# Mutating a minibinder against an MCBG-like protein

The target is an MCBG-like protein from Cytophagales.

Target sequence: MPDKIVEEQHYQNQDFTQQLLPVAEYDNCTFSNCIFSDADLTNCSFLECQFEQCNLSNAVLAKTAFKDVVFKQCKMMGLQFPDCNDFLLEMRFEDCQLDFSSFYQLNLKKTTFKNCSLKDADFTETDLSEAILADCNLKGAMFIHTNLEKADLRTATHYSIDPENNSLKKARFSLQGLPGLLGKYQIKIEK

Starting binder: SEAAQQERERLAPYFQPLYEKRNAKIQAMLKDDLGDAQENFEDKYEASGGGKGYDKILASYEARVAKAYAAYEKNMKDLGAEVAHMIRIIENV

Predicted complex (target, then binder):
Amino acid sequence: MPDKIVEEQHYQNQDFTQQLLPVAEYDNCTFSNCIFSDADLTNCSFLECQFEQCNLSNAVLAKTAFKDVVFKQCKMMGLQFPDCNDFLLEMRFEDCQLDFSSFYQLNLKKTTFKNCSLKDADFTETDLSEAILADCNLKGAMFIHTNLEKADLRTATHYSIDPENNSLKKARFSLQGLPGLLGKYQIKIEK
Amino acid sequence: SEAAQQERERLAPYFQPLYEKRNAKIQAMLKDDLGDAQENFEDKYEASGGGKGYDKILASYEARVAKAYAAYEKNMKDLGAEVAHMIRIIENV
Repeated sequence: MPDKIVEEQHYQNQDFTQQLLPVAEYDNCTFSNCIFSDADLTNCSFLECQFEQCNLSNAVLAKTAFKDVVFKQCKMMGLQFPDCNDFLLEMRFEDCQLDFSSFYQLNLKKTTFKNCSLKDADFTETDLSEAILADCNLKGAMFIHTNLEKADLRTATHYSIDPENNSLKKARFSLQGLPGLLGKYQIKIEK
Repeated sequence: SEAAQQERERLAPYFQPLYEKRNAKIQAMLKDDLGDAQENFEDKYEASGGGKGYDKILASYEARVAKAYAAYEKNMKDLGAEVAHMIRIIENV
């Protein structure tokens, strides 16, 4: 954790691409309509923070910590979450654009993605057991050696998940989404 | 200085609940992982008809348990390093 602690601050309409956010532990802070695109968040720590309507696309997350953090209505494209500090990494995503972001080898057990775009996201070797992917667009998302045990994908769309290469025990799918598990067999599914 | 003493007096009660919350979370994660390992063993044993392939089912269970304790040990080591850093922050105010 960083030496400096910043508590209960509310940042609104800030452009952190011009004046970088100081390295600190931000505890119970909010960031509303802030710009972090391509910003360097190296060594920043966020504890119980909320990001609302922020642009974090392509931000540098080297050793960045997220503990009990919520992202709402954020643009978060191309983020490399495996670069984060993995100690008690915990995030929740609501109404976010996470296209092209990587979650490679992360423990995201019980993580909630609600109404998110996850196009071309990388979930290779990710633990998504008991995760909720509600109303998420998963077009092009990679699921390779992914743990989806007990995950809820009943309202997720456009996924392609090989059941032979992923753990799906007790995972929940809708009937309409089942063709997304059968692409490798090259079958025709007709009404 | 008075400012330094006030900051030290603020930091100690700030860090104690963080430690307790993180320790409790690590304990809960271990309990959850061990419960999952047991559930997986029971499901596979039931599906096998009560014994066929038992050695393979048991090996899978043991691997899941070993993984759970490895994660626990890593988390406790990381928590310990964080505690050491908290102490250093207080000492260097």

None of these binders was made or tested, so all structures and binding effects are predictions.

## Around the target's F87 and N-terminus

The first trial, R22F, gave tighter computed binding. The arginine in helix 1 had packed against the target's K67 and L88, putting its positive charge near the lysine's. Phenylalanine kept both neighbors and added the target's L47 and F87, probably helping by replacing repulsion with nonpolar packing. Elsewhere, the binder's E82 gained a hydrogen bond to the backbone of target M1, while its I26 eased off target F87. This design became the reference, the best so far and the basis for further mutations.

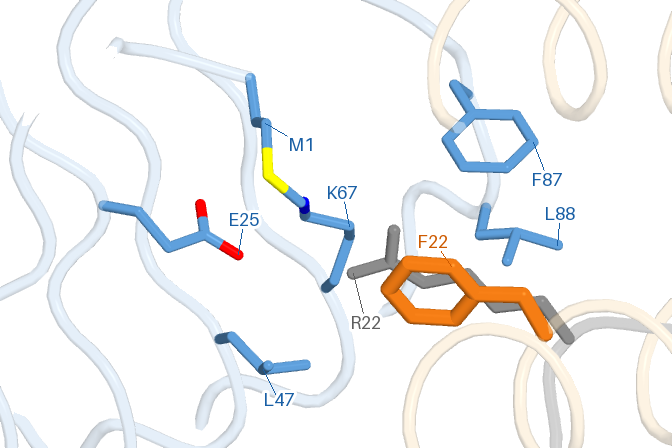
R22F beside target L47, K67, F87 and L88, with the old side chain in gray, the new one in orange and target residues in blue. Dashes in these pictures mark polar contacts in a single prediction; the discussion ignores those that don't recur across predictions.

Modeling suggested that the binder lost affinity with I89S. Near the end of helix 2, isoleucine had rested on the target's M1 and D3, whereas serine only grazed P2 and D3. The binder's Y14, F15 and K25 also lost some packing. Serine was probably too small and polar to cover this spot, and the reference kept isoleucine.

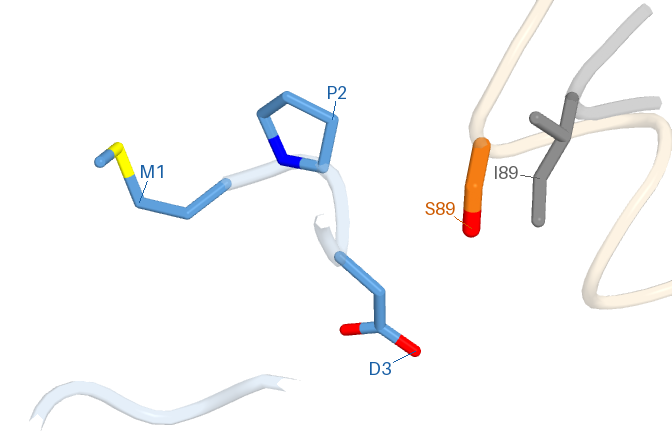
I89S with target M1, P2 and D3.

L79G likely made the binder far looser than the reference, and was dropped. This helix 2 leucine had packed on the target's F87, which glycine hardly reached. The binder's I26 and E82 picked up contacts, but its Y14, L18 and R64 lost some. Glycine may have both left a hole beside the aromatic ring and destabilized the helix.

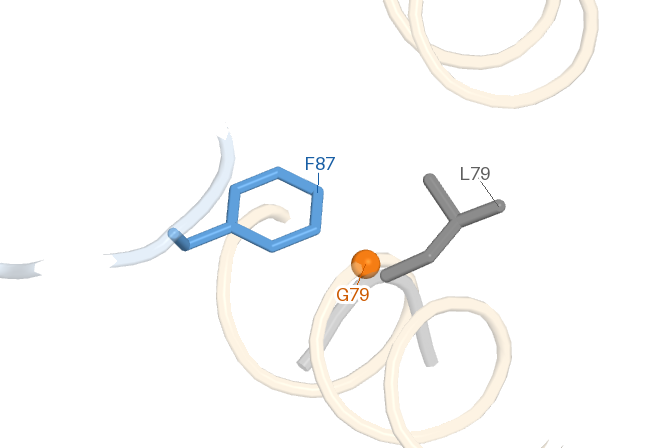
L79G with target F87.

## Near the target's E149 and D86

Next came N40E, which didn't move predicted binding. In helix 1, asparagine had only brushed the target's E149 and K169. Glutamate put a negative charge near E149 at no apparent cost, perhaps because water screened it. The reference stayed as it was.

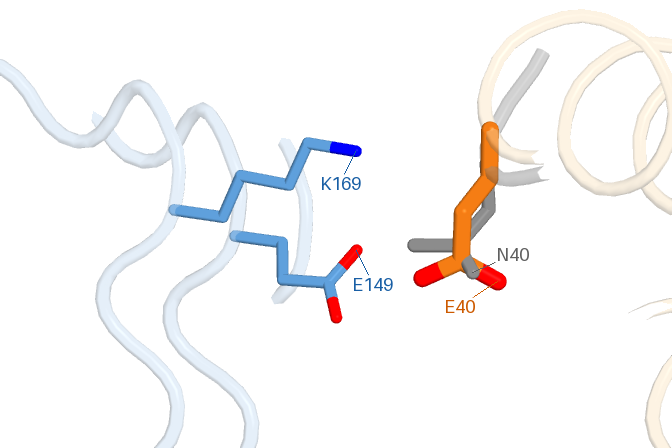
N40E with target E149 and K169.

Computed binding was essentially unaltered for D78N, which was also left behind. The swap in helix 2 removed a negative charge near the target's D86 and preserved packing on F87, a residue the binder's I26 now touched again. Relieving this like-charge pairing seemed to matter little.

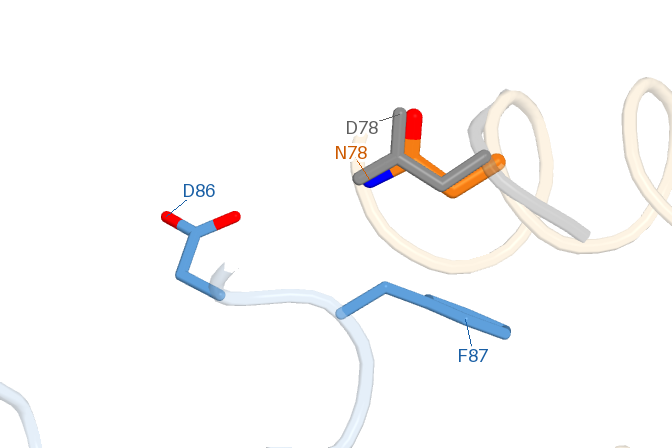
D78N with target D86 and F87.

## Early helix 1 and late helix 2

With P13E, modeling suggested that the binder gained affinity. Neither proline nor glutamate made a lasting contact with the target, although the binder's nearby F15 now packed on target M1. The benefit may have been indirect: proline cannot donate a backbone hydrogen bond, so replacing it could have let helix 1 sit better. R22F+P13E became the reference.

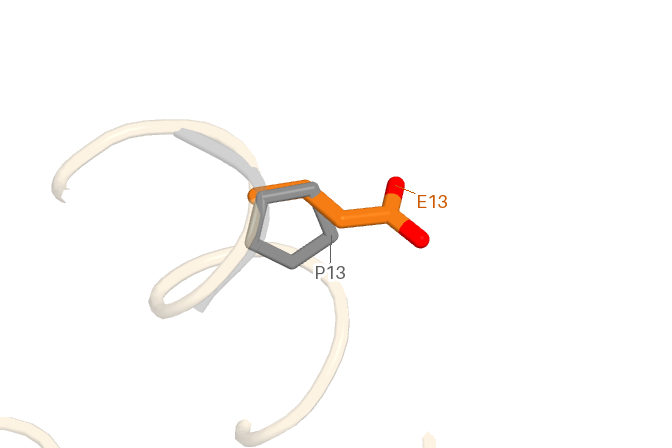
P13E, with no target residue near enough to be drawn.

I89F likely left the binder neither tighter nor looser, and was not kept. Isoleucine's packing on target M1 and D3 gave way to phenylalanine's on D3, K4 and I5, and the binder's E82 lost its hydrogen bond to M1. Together with the serine result, this suggested that position 89 needed nonpolar bulk more than a particular shape.

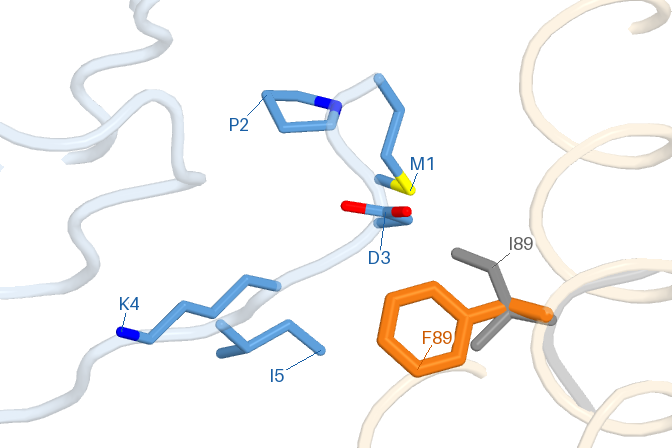
I89F with target M1, P2, D3, K4 and I5.

Another trial, R10A, made no real difference to predicted binding. Alanine gave up the salt bridge between this helix 1 arginine and the target's E7, with nothing in its place. Exposed charge pairs often contribute little because water competes for both partners, which may have applied here. The reference retained arginine.

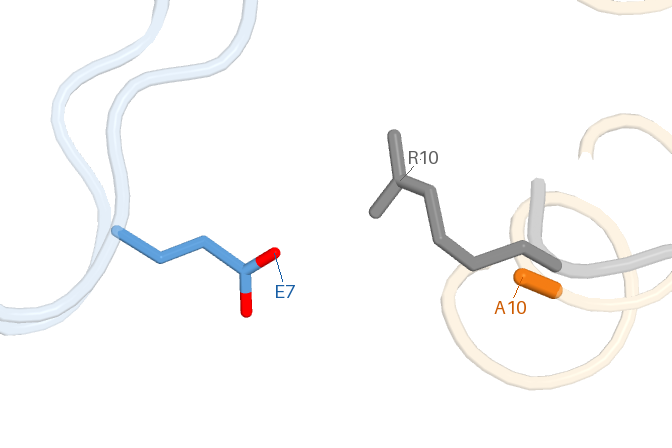
R10A with target E7.

For L11M, computed binding was about the same. Leucine in helix 1 had scarcely touched the target's I5, and the longer, more flexible methionine packed against it. The added contact brought no evident benefit, so the mutation was not carried forward.

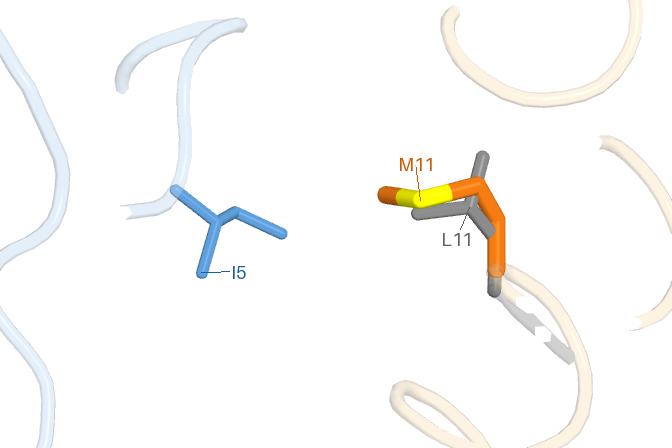
L11M with target I5.

## Charged and polar contacts

Modeling suggested a loss of affinity upon K25E. Lysine in helix 1 had lain against the target's L88 and formed a salt bridge with E90. Glutamate kept the packing but set a negative charge beside E90. Turning attraction into repulsion was the likely cause, and lysine stayed.

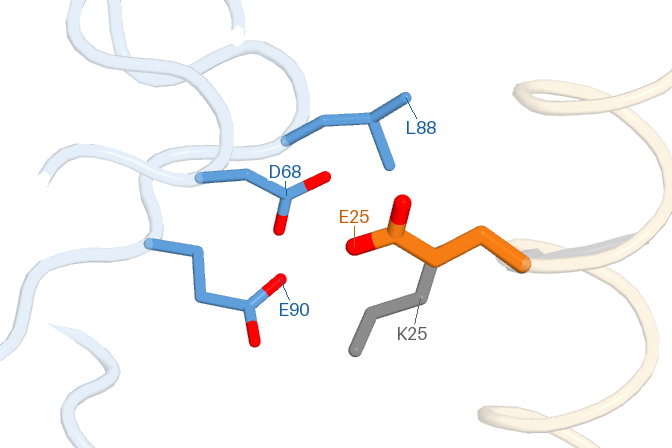
K25E with target D68, L88 and E90.

H85N likely bound about as tightly as the reference, which it did not replace. Like the histidine in helix 2, asparagine packed on the target's M1 and hydrogen-bonded to its backbone. The hydrogen bond to target D3 disappeared, but the binder's R88 formed a salt bridge with that residue, possibly compensating.

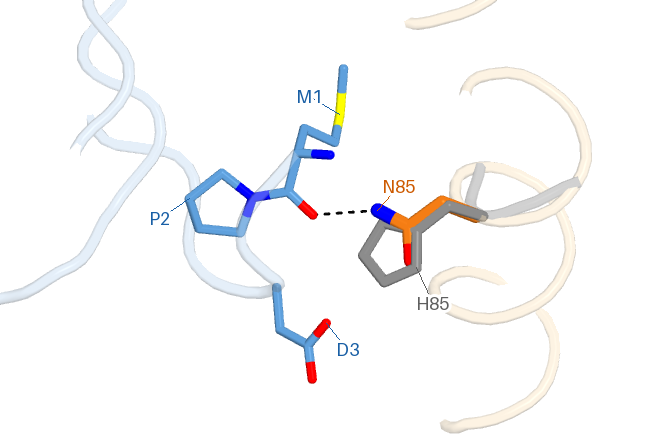
H85N with target M1, P2 and D3.

Then came E39D, which left predicted binding much as it was. Glutamate in helix 1 had formed salt bridges with the target's K150 and K170, while the shorter aspartate only just reached K150. The binder's I89 also lost its packing on target M1. These contacts appeared dispensable, and the reference was unchanged.

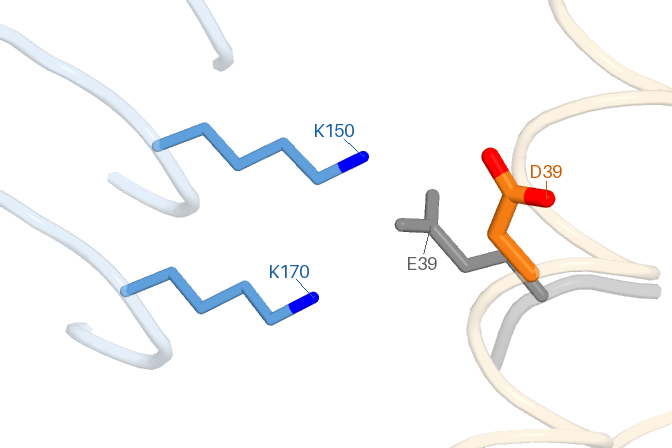
E39D with target K150 and K170.

N40D produced no clear shift in computed binding and was not adopted. Aspartate turned a glancing contact with the target's K169 into a salt bridge. Since neither acid tried at this position changed the outcome, its charge probably counted for little.

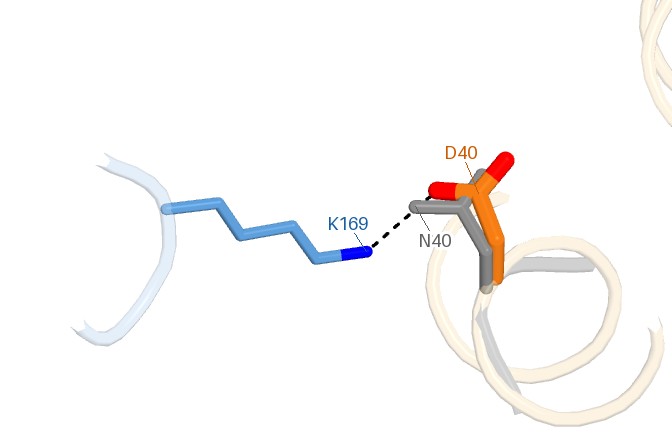
N40D with target K169.

## Across the interface, from the target's M1 to E149

In the modeling, F15D cost the binder affinity. The phenylalanine in helix 1 had covered the target's M1 and I5, and aspartate held no stable contact. The binder's I89 also came off M1, while its Y14 and E82 made new contacts. A short, charged side chain was probably a poor match for this nonpolar surface, and the mutation was discarded.

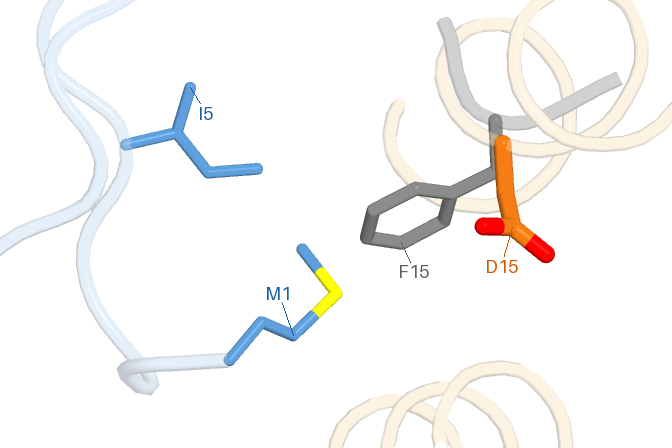
F15D with target M1 and I5.

E82I likely made the binder neither stronger nor weaker, so glutamate remained. Isoleucine in helix 2 preserved the packing on target F87 but could not make the hydrogen bond to M1's backbone. The binder's I26 gained contact with F87 as its I89 lost contact with M1. As with I89F, that hydrogen bond looked expendable.

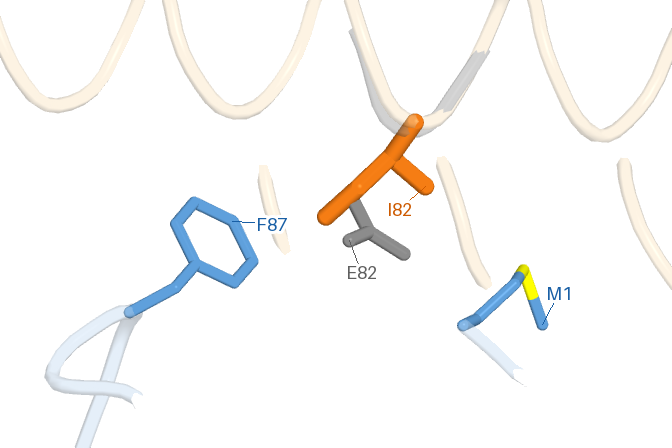
E82I with target M1 and F87.

I26R greatly impaired predicted binding and was rejected. Isoleucine in helix 1 had only lightly touched the target's F87 and L88. With arginine, the binder could not be placed reliably on the target, so its new contacts were unknown. A long, charged side chain may have crowded this nonpolar area or disturbed the binder's own packing.

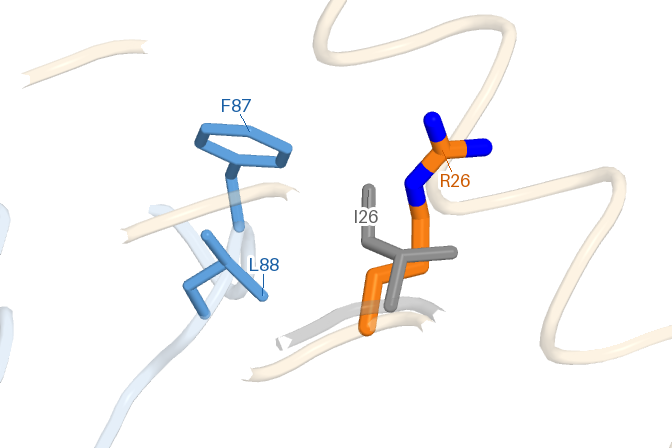
I26R overlaid on the reference's pose, with target F87 and L88.

Computed binding held steady with R64I. The helix 2 arginine had formed a salt bridge with the target's E149, while isoleucine found no lasting partner. This charge pair also seemed optional, and the reference stood.

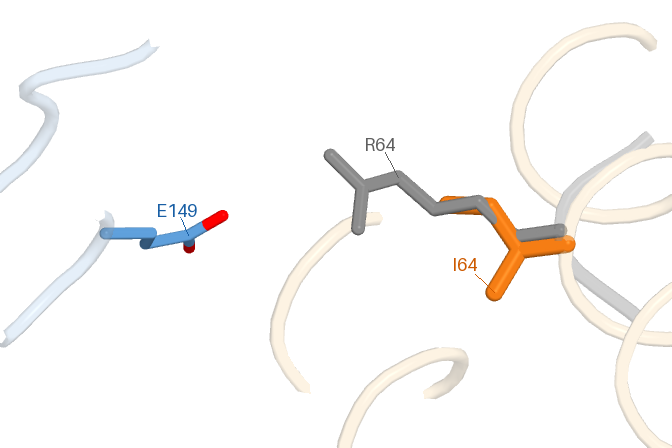
R64I with target E149.

## The whole interface

The best design overall was R22F+P13E, predicted to bind far better than the starting binder, with a confidently modeled interface.

Final binder: SEAAQQERERLAEYFQPLYEKFNAKIQAMLKDDLGDAQENFEDKYEASGGGKGYDKILASYEARVAKAYAAYEKNMKDLGAEVAHMIRIIENV

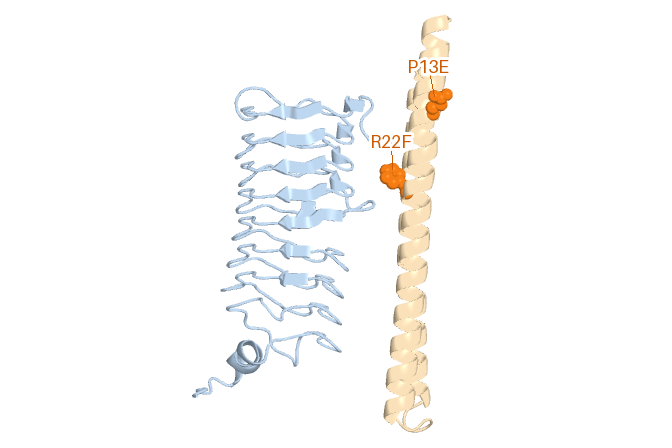
The final complex, with the target in pale blue, the binder in pale orange and the side chains changed by R22F+P13E as orange spheres.

The predictions favored nonpolar coverage of two areas on the target. Around its L47, F87 and L88, they preferred phenylalanine to arginine at binder position 22, leucine to glycine at 79 and isoleucine to arginine at 26. Along the target's N-terminal stretch, from M1 to I5, they favored phenylalanine at binder position 15 and a bulky nonpolar residue, isoleucine or phenylalanine, at 89. Away from direct contact, glutamate suited binder position 13 better than proline.

Charge mattered selectively. The predictions favored lysine over glutamate at binder position 25, opposite target E90, but were largely indifferent to removing salt bridges at binder positions 10, 39 and 64 or adding one at 40. They argued mainly against an acid facing target E90, and against glycine, small polar residues or charges in place of the nonpolar side chains covering those two areas.